Side-chain replacements in an antibody Fv modelled against an integron-associated effector binding protein

The starting design is an antibody Fv that sits on its target mainly through the heavy chain (HC), with the light chain (LC) at one edge. The target is an integron-associated effector binding protein domain-containing protein from Fulvivirgaceae, possibly a single domain of it. Nothing here has been assayed: all structures and effects on binding are computed.

Target sequence: MEKITVQTPIQLVAKQVKTFPAGIGETFDHLANVLPHSMSRAYYGISWMEGEDIIYYAAAQQQHSEEIDQFALEPWTIESGDYLSITVLNWRSKTDSIKDVFHDLMQDKRIDDTKPCVEWYVSDYKMLCMIKLRDQ

Starting design: VH: QVQLVESGGGLIQPGGSLRLSCAVSGFTFSSYLMTWVRQAPGKGLEWVSVIEKDGEPYYADSVVGRFTISRDNSKNTLYLQMNSLRAEDTAVYYCASGKFRRIFSVKIEYWGQGTLVTVSS VL: DIQMTQSPSTLSASVGDRVTITCRASQSIYDALAWYQQKPGKAPKLLIYDASTLQSGVPSRFSGSGSGTEFTLTISSLQPDDFATYYCQQLRNPLYWTFGQGTKVDIK

Predicted structure:
Amino acid sequence: MEKITVQTPIQLVAKQVKTFPAGIGETFDHLANVLPHSMSRAYYGISWMEGEDIIYYAAAQQQHSEEIDQFALEPWTIESGDYLSITVLNWRSKTDSIKDVFHDLMQDKRIDDTKPCVEWYVSDYKMLCMIKLRDQ
Amino acid sequence: QVQLVESGGGLIQPGGSLRLSCAVSGFTFSSYLMTWVRQAPGKGLEWVSVIEKDGEPYYADSVVGRFTISRDNSKNTLYLQMNSLRAEDTAVYYCASGKFRRIFSVKIEYWGQGTLVTVSS
Amino acid sequence: DIQMTQSPSTLSASVGDRVTITCRASQSIYDALAWYQQKPGKAPKLLIYDASTLQSGVPSRFSGSGSGTEFTLTISSLQPDDFATYYCQQLRNPLYWTFGQGTKVDIK
Repeated sequence: MEKITVQTPIQLVAKQVKTFPAGIGETFDHLANVLPHSMSRAYYGISWMEGEDIIYYAAAQQQHSEEIDQFALEPWTIESGDYLSITVLNWRSKTDSIKDVFHDLMQDKRIDDTKPCVEWYVSDYKMLCMIKLRDQ
Repeated sequence: QVQLVESGGGLIQPGGSLRLSCAVSGFTFSSYLMTWVRQAPGKGLEWVSVIEKDGEPYYADSVVGRFTISRDNSKNTLYLQMNSLRAEDTAVYYCASGKFRRIFSVKIEYWGQGTLVTVSS
Repeated sequence: DIQMTQSPSTLSASVGDRVTITCRASQSIYDALAWYQQKPGKAPKLLIYDASTLQSGVPSRFSGSGSGTEFTLTISSLQPDDFATYYCQQLRNPLYWTFGQGTKVDIK
């Protein structure tokens, strides 16, 4: 587990996965194929619990303010501040284990359990599972 | 029905220029990443260039500075401007199209028939 | 650049034979590998993507395996339609896509 600091808020364009978890891949594929500069964007998963249901958004870094309306996407902001993170290497072969990684993060008393789970897809090899730390 | 049709090939002297075109139908052209792949006679496949949906280009080292890939989404057409041609540029040039999948992955699934470029004295 | 090396360069086989073609990457490409079939005078045809996923409409006698740096295309029982040249392609970062040199499968 490592502490990581998000220096400035990260603006995203997002789409809700209607059929979690089966629809996650399809939704990311949609984002990558409708957005310009898809090769150079950062991609994110944002999730939280509402009752017993998991709400999941597939997202990409916003590059232009027009993208929300142009592509019928929703805005989302990753807050600045400190996050507790676990790095997952070779993540495509380990997608079934990402829930277990977040389970481990949620055991740490320093996390803010009112904040969403953040998946940051850094590259085709590396991703981070992150949850925001409580303010002191 | 998907079709990719290349044109503009021919015989040209070393140092000359040609412009290849690829006319596309059967899918929403502006949603696809487009690429040129060439094959010298009796040789293997060589990637040449790729262009993003918004026109951001990428080139193989063997052609950078001499070739320019472009697209006109209003005409459903991909282009390759080839300048300072050399004998080693002699090849069949294929256009092909790809889609993103699985975050950062690409699948190249539609190919044209190819157009022959011969660079010879 | 990531170099892709295929072996063998050519092979001779009979109908019904099991055929194996190997592709090696100079550095890890994880599973970002495609296999193509090409017949003389025709464009390449996608067979396998993501190292092991069969393209729709491709016969099940074709299979792909491997990850990292070593990859294999297998034809479990060679058919007359399978005499062709086969290429691997790495698609790890679109800036530097490269093909293997090709493997020609000839009738014995």

Antibody residues carry an HC or LC label and are numbered sequentially along each chain; unlabelled residues belong to the target. CDR-H2 lies along the stretch from Ala32 to Met39. CDR-H3 places HC Ile103 and HC Phe104 on a largely aromatic patch formed by Phe28, Tyr43, Trp91 and Tyr121, while LC Tyr30 and LC Arg92 meet Asp124. Each design is built on and compared with the best so far, called the reference, which is initially the starting design.

Adding HC R102G/I103P and LC W97R should make binding much weaker. In the reference, the backbone of HC Arg102 hydrogen-bonds to Asp29 and Arg92, HC Ile103 occupies the aromatic patch, and LC Trp97 has no consistent target contact. The variant cannot be placed reliably. Glycine beside proline may distort CDR-H3, but the individual effects are unresolved.

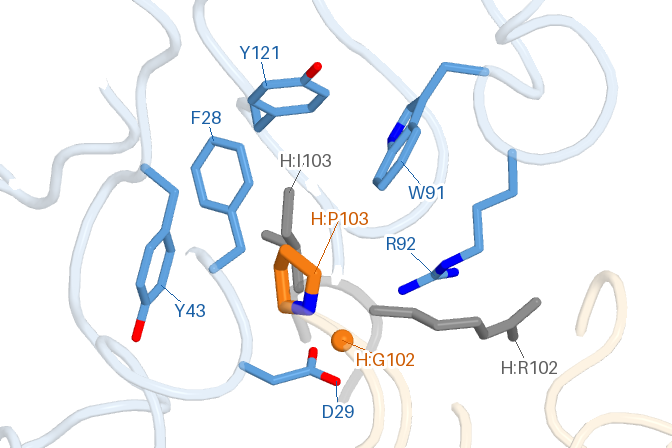
HC R102G/I103P laid onto the earlier pose near Phe28, Asp29, Trp91 and Arg92, with old side chains gray, new ones orange and target residues blue. In every panel, a dashed line is a polar contact in that particular model; the text follows the consensus of the predictions, so the two can differ.

The HC L33M/R101N/F104T variant is predicted to be a far worse binder than the reference. HC Met33 gains contact with Met39, and HC Asn101 hydrogen-bonds to Asp29 and the Phe28 backbone. However, the pose shifts: HC Thr104 lies by Gly25 and Asp29, away from Tyr43 and Tyr121, and HC Glu52 loses its bonds to the target backbone. The new polar contacts apparently do not compensate.

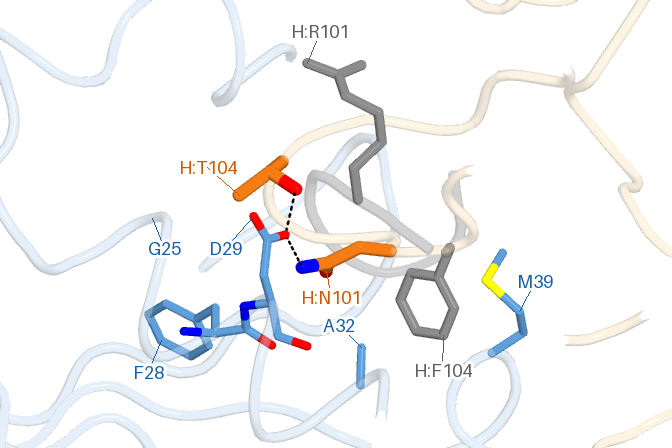
HC R101N/F104T near Gly25, Phe28, Asp29 and Ala32, with the old binder laid onto the new pose.

The design with HC E52H/R102Q and LC Y30M is a much weaker binder in the model. No dependable pose emerges. The replacements remove the HC Glu52 carboxylate that bonds to the backbone of Ser38 and Met39, the HC Arg102 side chain beside Arg92, and the LC Tyr30 ring against Asp124 and Tyr125. Any of these could matter.

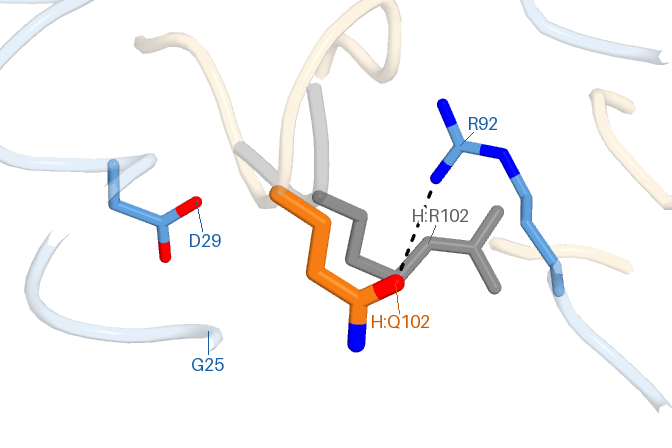
HC R102Q with Gly25, Asp29 and Arg92.

With HC S31N/K99F and LC Y30F, predicted binding deteriorates sharply. HC residues 31 and 99 stay beside Asn33, and LC Phe30 keeps the tyrosine's contacts with Asp124 and Tyr125. HC Phe104 gains Trp91, while HC Ser105 loses its hydrogen bond to Arg92. These modest differences do not explain so large a decline.

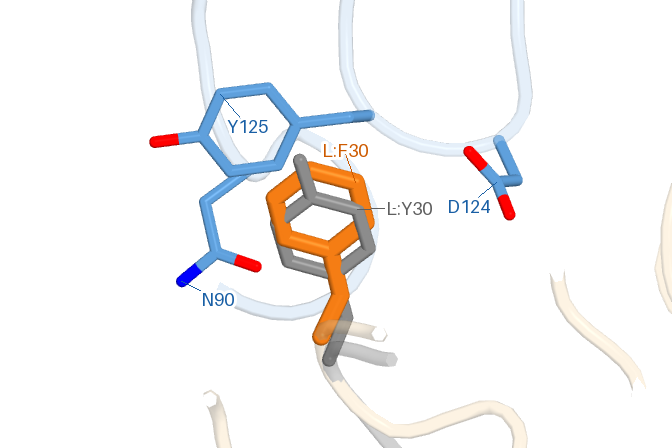
LC Y30F with Asn90, Asp124 and Tyr125.

For HC E52G/F100Q/I103L, we would expect binding to be far weaker than the reference's. The position of this Fv on the target is uncertain. Glycine cannot supply the side-chain hydrogen bonds of HC Glu52, and glutamine replaces the HC Phe100 ring that covers Ala32, Ser38 and Met39. The effect of leucine on the aromatic patch cannot be separated from these changes.

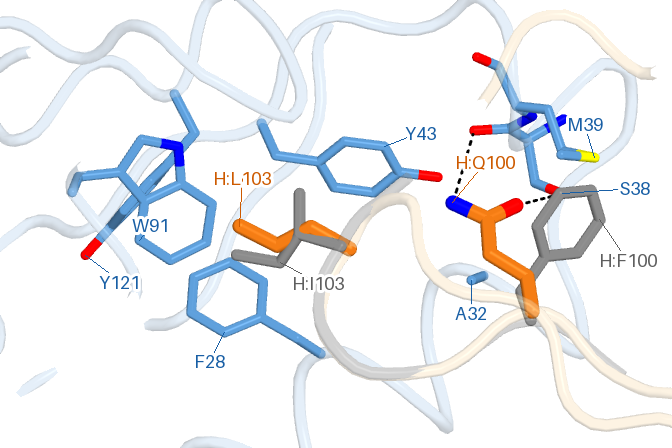
HC F100Q/I103L with Phe28, Ala32, Met39, Tyr43 and Trp91.

With HC I103L alone, computed binding improves over the reference. Like isoleucine, leucine contacts Phe28, Tyr43, Trp91 and Tyr121 and keeps the backbone hydrogen bond to Arg92. The neighbouring HC Phe104 now also reaches Trp91. Moving the branch point one carbon outward may let the pair fit the patch more closely. The result also points to the other replacements as the cause of the preceding decline. This design becomes the reference.

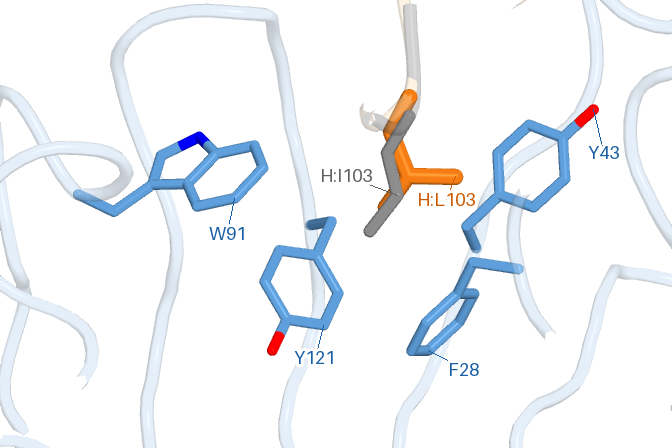
HC I103L with Phe28, Tyr43, Trp91 and Tyr121.

Adding LC Y30R should weaken binding greatly. Arginine touches Tyr125 as tyrosine does, but contacts between HC Phe104 and Val122 and between LC Arg92 and Asp124 are lost. Another positive charge may be unwelcome in a region that already holds both LC Arg92 and the target's Arg92.

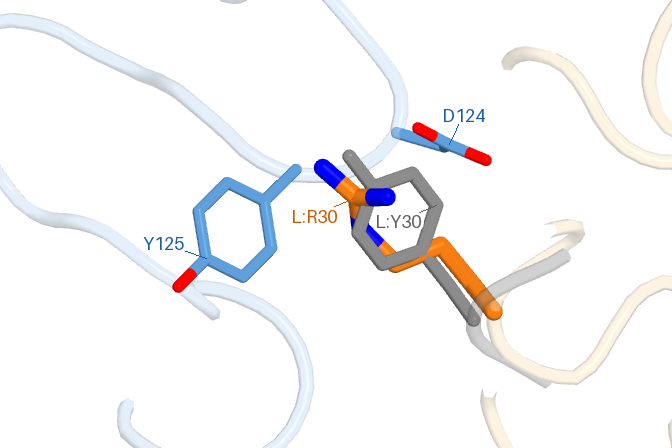
LC Y30R with Asp124 and Tyr125.

The HC K53N/K99R/L103I variant is modelled as a worse binder than the reference. HC Lys53 hydrogen-bonds to Ser38 and the backbone of Ala32 and Leu35, whereas the shorter asparagine bonds only to the Asn33 backbone. HC Arg99 stays against Asn33. With isoleucine restored, HC Phe104 loses Trp91 again, and this reversal probably accounts for part of the decline.

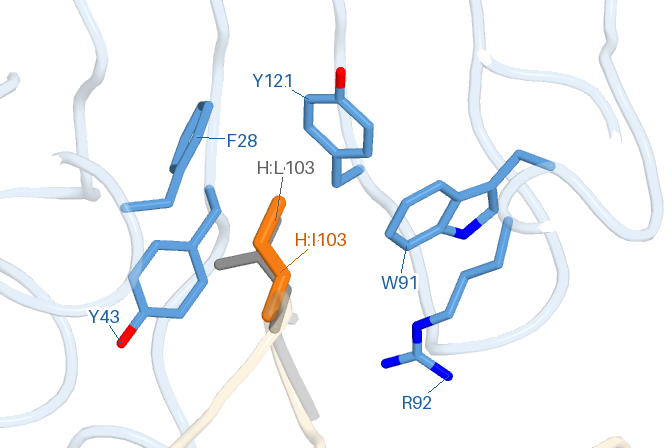
HC L103I with Phe28, Tyr43, Trp91, Arg92 and Tyr121.

The HC F104S variant is a far weaker binder by prediction. Phenylalanine spans Tyr43, Trp91 and the segment from Tyr121 to Asp124; serine exchanges all of this for a hydrogen bond to Arg92. The backbone bond from HC Leu103 to Arg92 also disappears. This lone replacement suggests that the site needs broad nonpolar coverage, which a small polar group cannot provide.

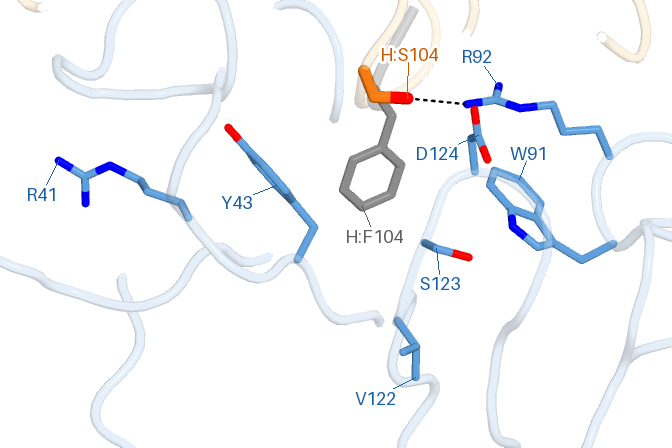
HC F104S with Tyr43, Trp91, Arg92, Val122, Ser123 and Asp124.

With HC E56D and LC A32L/N93Q, modelled binding improves. HC Asp56 keeps the hydrogen bond to His37 and also nestles against it. LC Leu32 reaches Arg92, where alanine had no stable contact, and LC Gln93 grazes Asp124 instead of Met39. Nearby, HC Asp54 gains a bond to the His37 backbone and LC Tyr30 one to Asn90. These gains seem to outweigh losses that include the bond from HC Ser105 to Arg92. No replacement can be credited individually, and all three pass into the new reference.

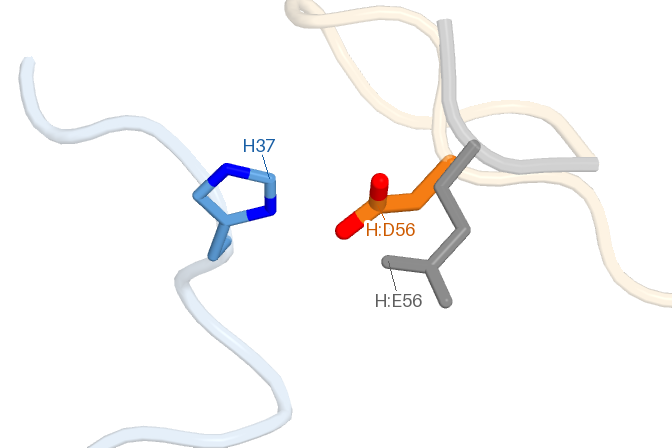
HC E56D with His37.

For HC S105G with LC Y30D/L95P, expected binding is about on par with the reference's. HC residue 105 only brushes Arg92 before and after, and LC Pro95 retains leucine's contact with Met39. LC Asp30 stays against Asn90 and Arg92 but lacks the tyrosine's hydrogen bond to Asn90. Gains elsewhere, including a salt bridge from HC Arg101 to Asp29, may offset this. The replacements are not kept.

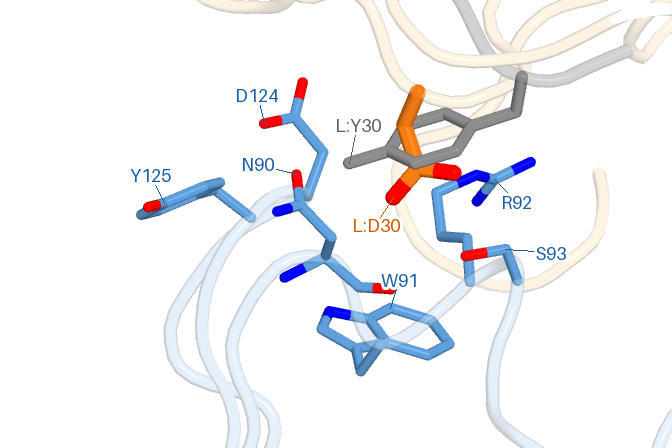
LC Y30D with Asn90, Arg92, Asp124 and Tyr125.

With HC K53H alone, predicted binding deteriorates markedly. Histidine rests against Asn33 and Leu35 and keeps the bond to the Leu35 backbone, but loses those to Ser38 and the Ala32 backbone. In this setting, the shorter, stiffer side chain appears to be a poor substitute for lysine.

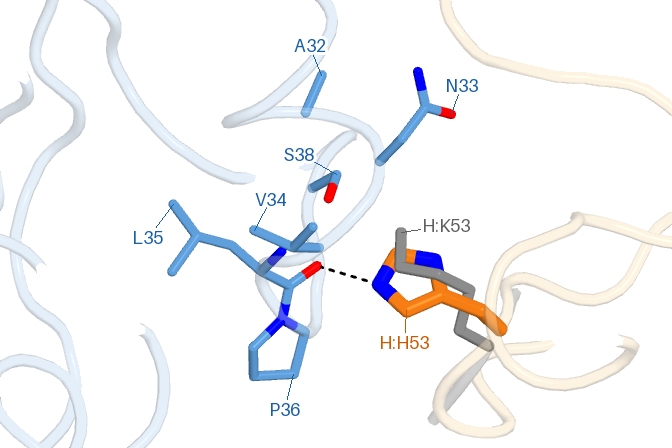
HC K53H with Ala32, Asn33, Leu35 and Ser38.

Adding HC K53H together with LC Y30D/L95P should make binding tighter. HC His53 still lacks lysine's bonds to Ala32 and Ser38, but here it bonds to the backbone of Asn33 as well as Leu35. LC Asp30 leaves Asn90 and stays against Arg92, whose charge it complements, while LC Pro95 only skims Met39. HC Glu52 gains contact with Ser38, and HC Phe100 with Asn33. The LC replacements may adjust the seating of the Fv to suit histidine, although the contacts do not fully explain the contrast with HC K53H alone. This design becomes the reference.

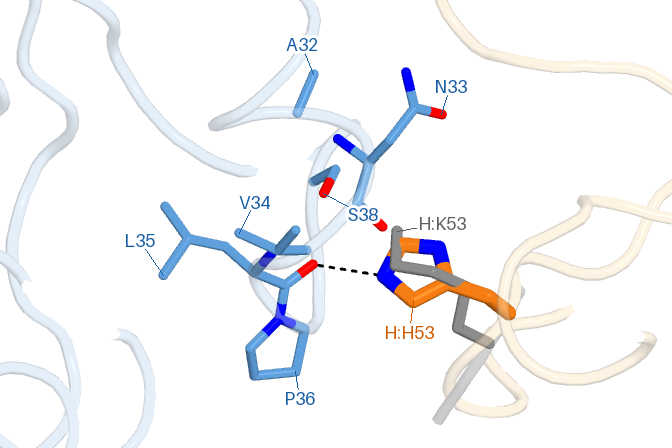
HC K53H with Asn33, Val34, Leu35 and Ser38.

The LC D30W variant is predicted to be about as good a binder as the reference. Tryptophan keeps the contact with Arg92, extends to Asp124 and Tyr125, and hydrogen-bonds to Asn90. LC Arg92 moves away from the target's like-charged Arg92 but loses its bond to the Asp124 backbone. The effects seem to cancel, and aspartate is retained.

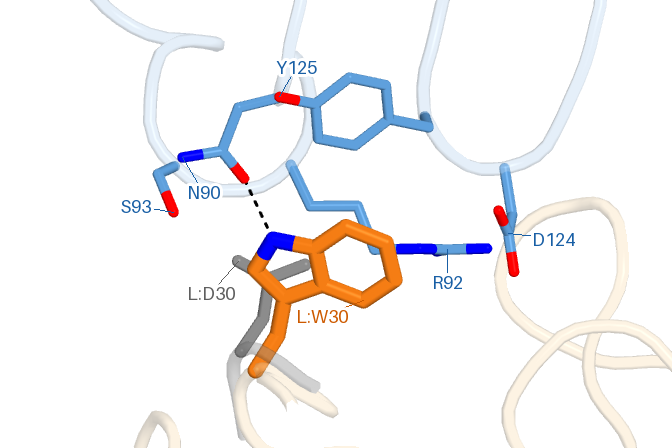
LC D30W with Asn90, Arg92, Asp124 and Tyr125.

The HC L103Y variant is a much weaker binder in the model, and no trustworthy pose is found. Leucine sits among Phe28, Tyr43, Trp91 and Tyr121, a space that also accepts isoleucine. A rigid ring tipped with a hydroxyl is probably too large for it, even though the surroundings are aromatic.

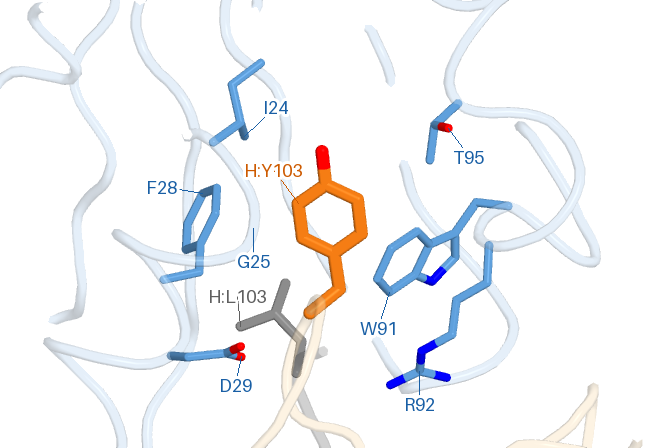
HC L103Y with Gly25, Phe28, Asp29, Trp91 and Arg92.

With HC S31T/S105Q and LC D30T, computed binding deteriorates steeply. Both HC positions remain marginal, near Asn33 and Arg92 respectively. LC Thr30 forms hydrogen bonds to Arg92 and Asp124, and LC Asp31 gains a salt bridge to Arg92. However, the backbones of HC Arg102 and HC Leu103 release Arg92, and HC Asp54 loses a bond to His37. Engaging Arg92 from the LC may come at the expense of CDR-H3.

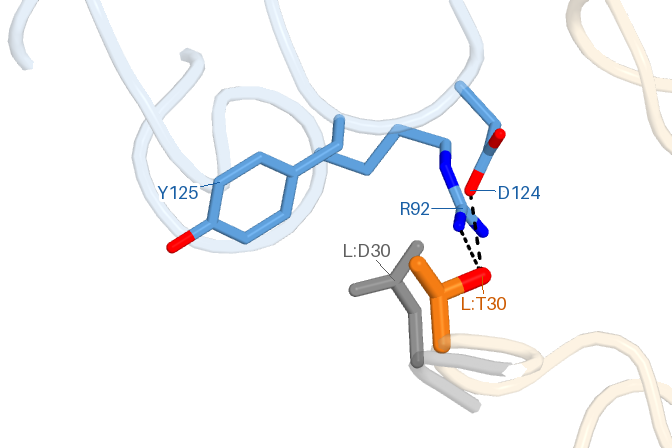
LC D30T with Arg92, Asp124 and Tyr125, the old binder laid onto the new pose.

For HC E52S/F104N with LC R92H, we would expect far weaker binding than the reference's. The complex cannot be modelled with confidence. The replacements shorten the side chain that bonds to the backbone of Ser38 and Met39, remove the HC Phe104 ring, and take away the arginine that forms a salt bridge with Asp124. Losing the ring is a likely contributor, given the result for HC F104S.

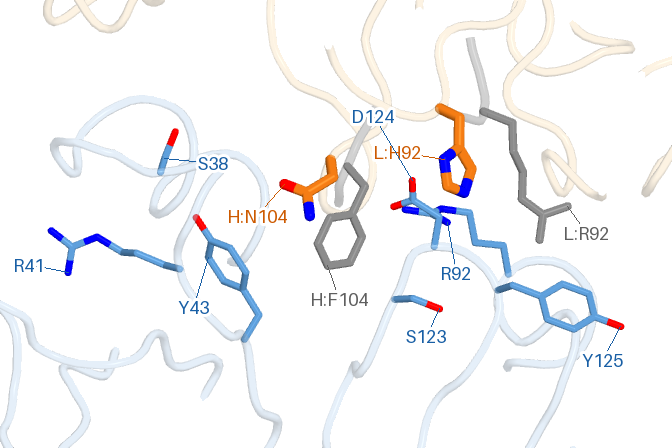
HC F104N and LC R92H with Tyr43, Arg92, Ser123 and Asp124.

The best design overall carries HC K53H/E56D/I103L and LC Y30D/A32L/N93Q/L95P. It is predicted to bind far better than the starting design, and its interface is modelled with confidence.

Final design: VH: QVQLVESGGGLIQPGGSLRLSCAVSGFTFSSYLMTWVRQAPGKGLEWVSVIEHDGDPYYADSVVGRFTISRDNSKNTLYLQMNSLRAEDTAVYYCASGKFRRLFSVKIEYWGQGTLVTVSS VL: DIQMTQSPSTLSASVGDRVTITCRASQSIDDLLAWYQQKPGKAPKLLIYDASTLQSGVPSRFSGSGSGTEFTLTISSLQPDDFATYYCQQLRQPPYWTFGQGTKVDIK

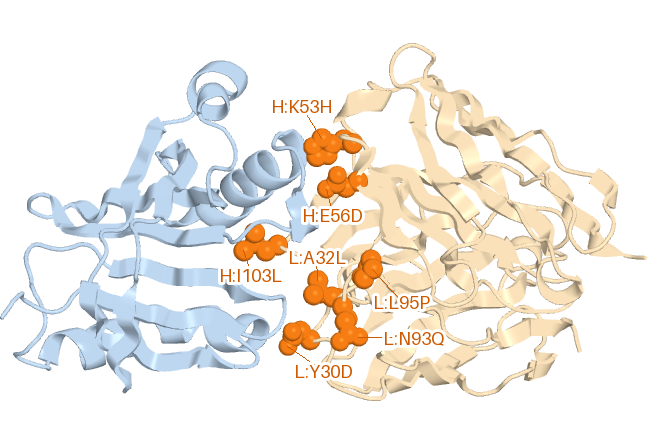
The final complex, with the target pale blue, the binder pale orange and side chains that differ from the start shown as orange spheres.

The predictions favor a nonpolar CDR-H3 tip on the target's aromatic patch, with leucine at HC 103, phenylalanine at HC 104, and backbone hydrogen bonds to Arg92 preserved. Along the stretch from Ala32 to Met39, they favor HC Glu52 bonding to the target backbone, aspartates at HC 54 and 56 beside His37, and the ring of HC Phe100, although none of these is tested in isolation. HC 53 bonds to the target backbone as either lysine or histidine, but histidine is favored only alongside LC Y30D/L95P.

At the edge, the favored arrangement has LC Leu32 against the target's Arg92, LC Arg92 paired with Asp124, and aspartate or tryptophan at LC 30. The predictions argue against tyrosine at HC 103, small polar residues at HC 104, arginine at LC 30, and new hydrogen bonds gained at the cost of the CDR-H3 contacts.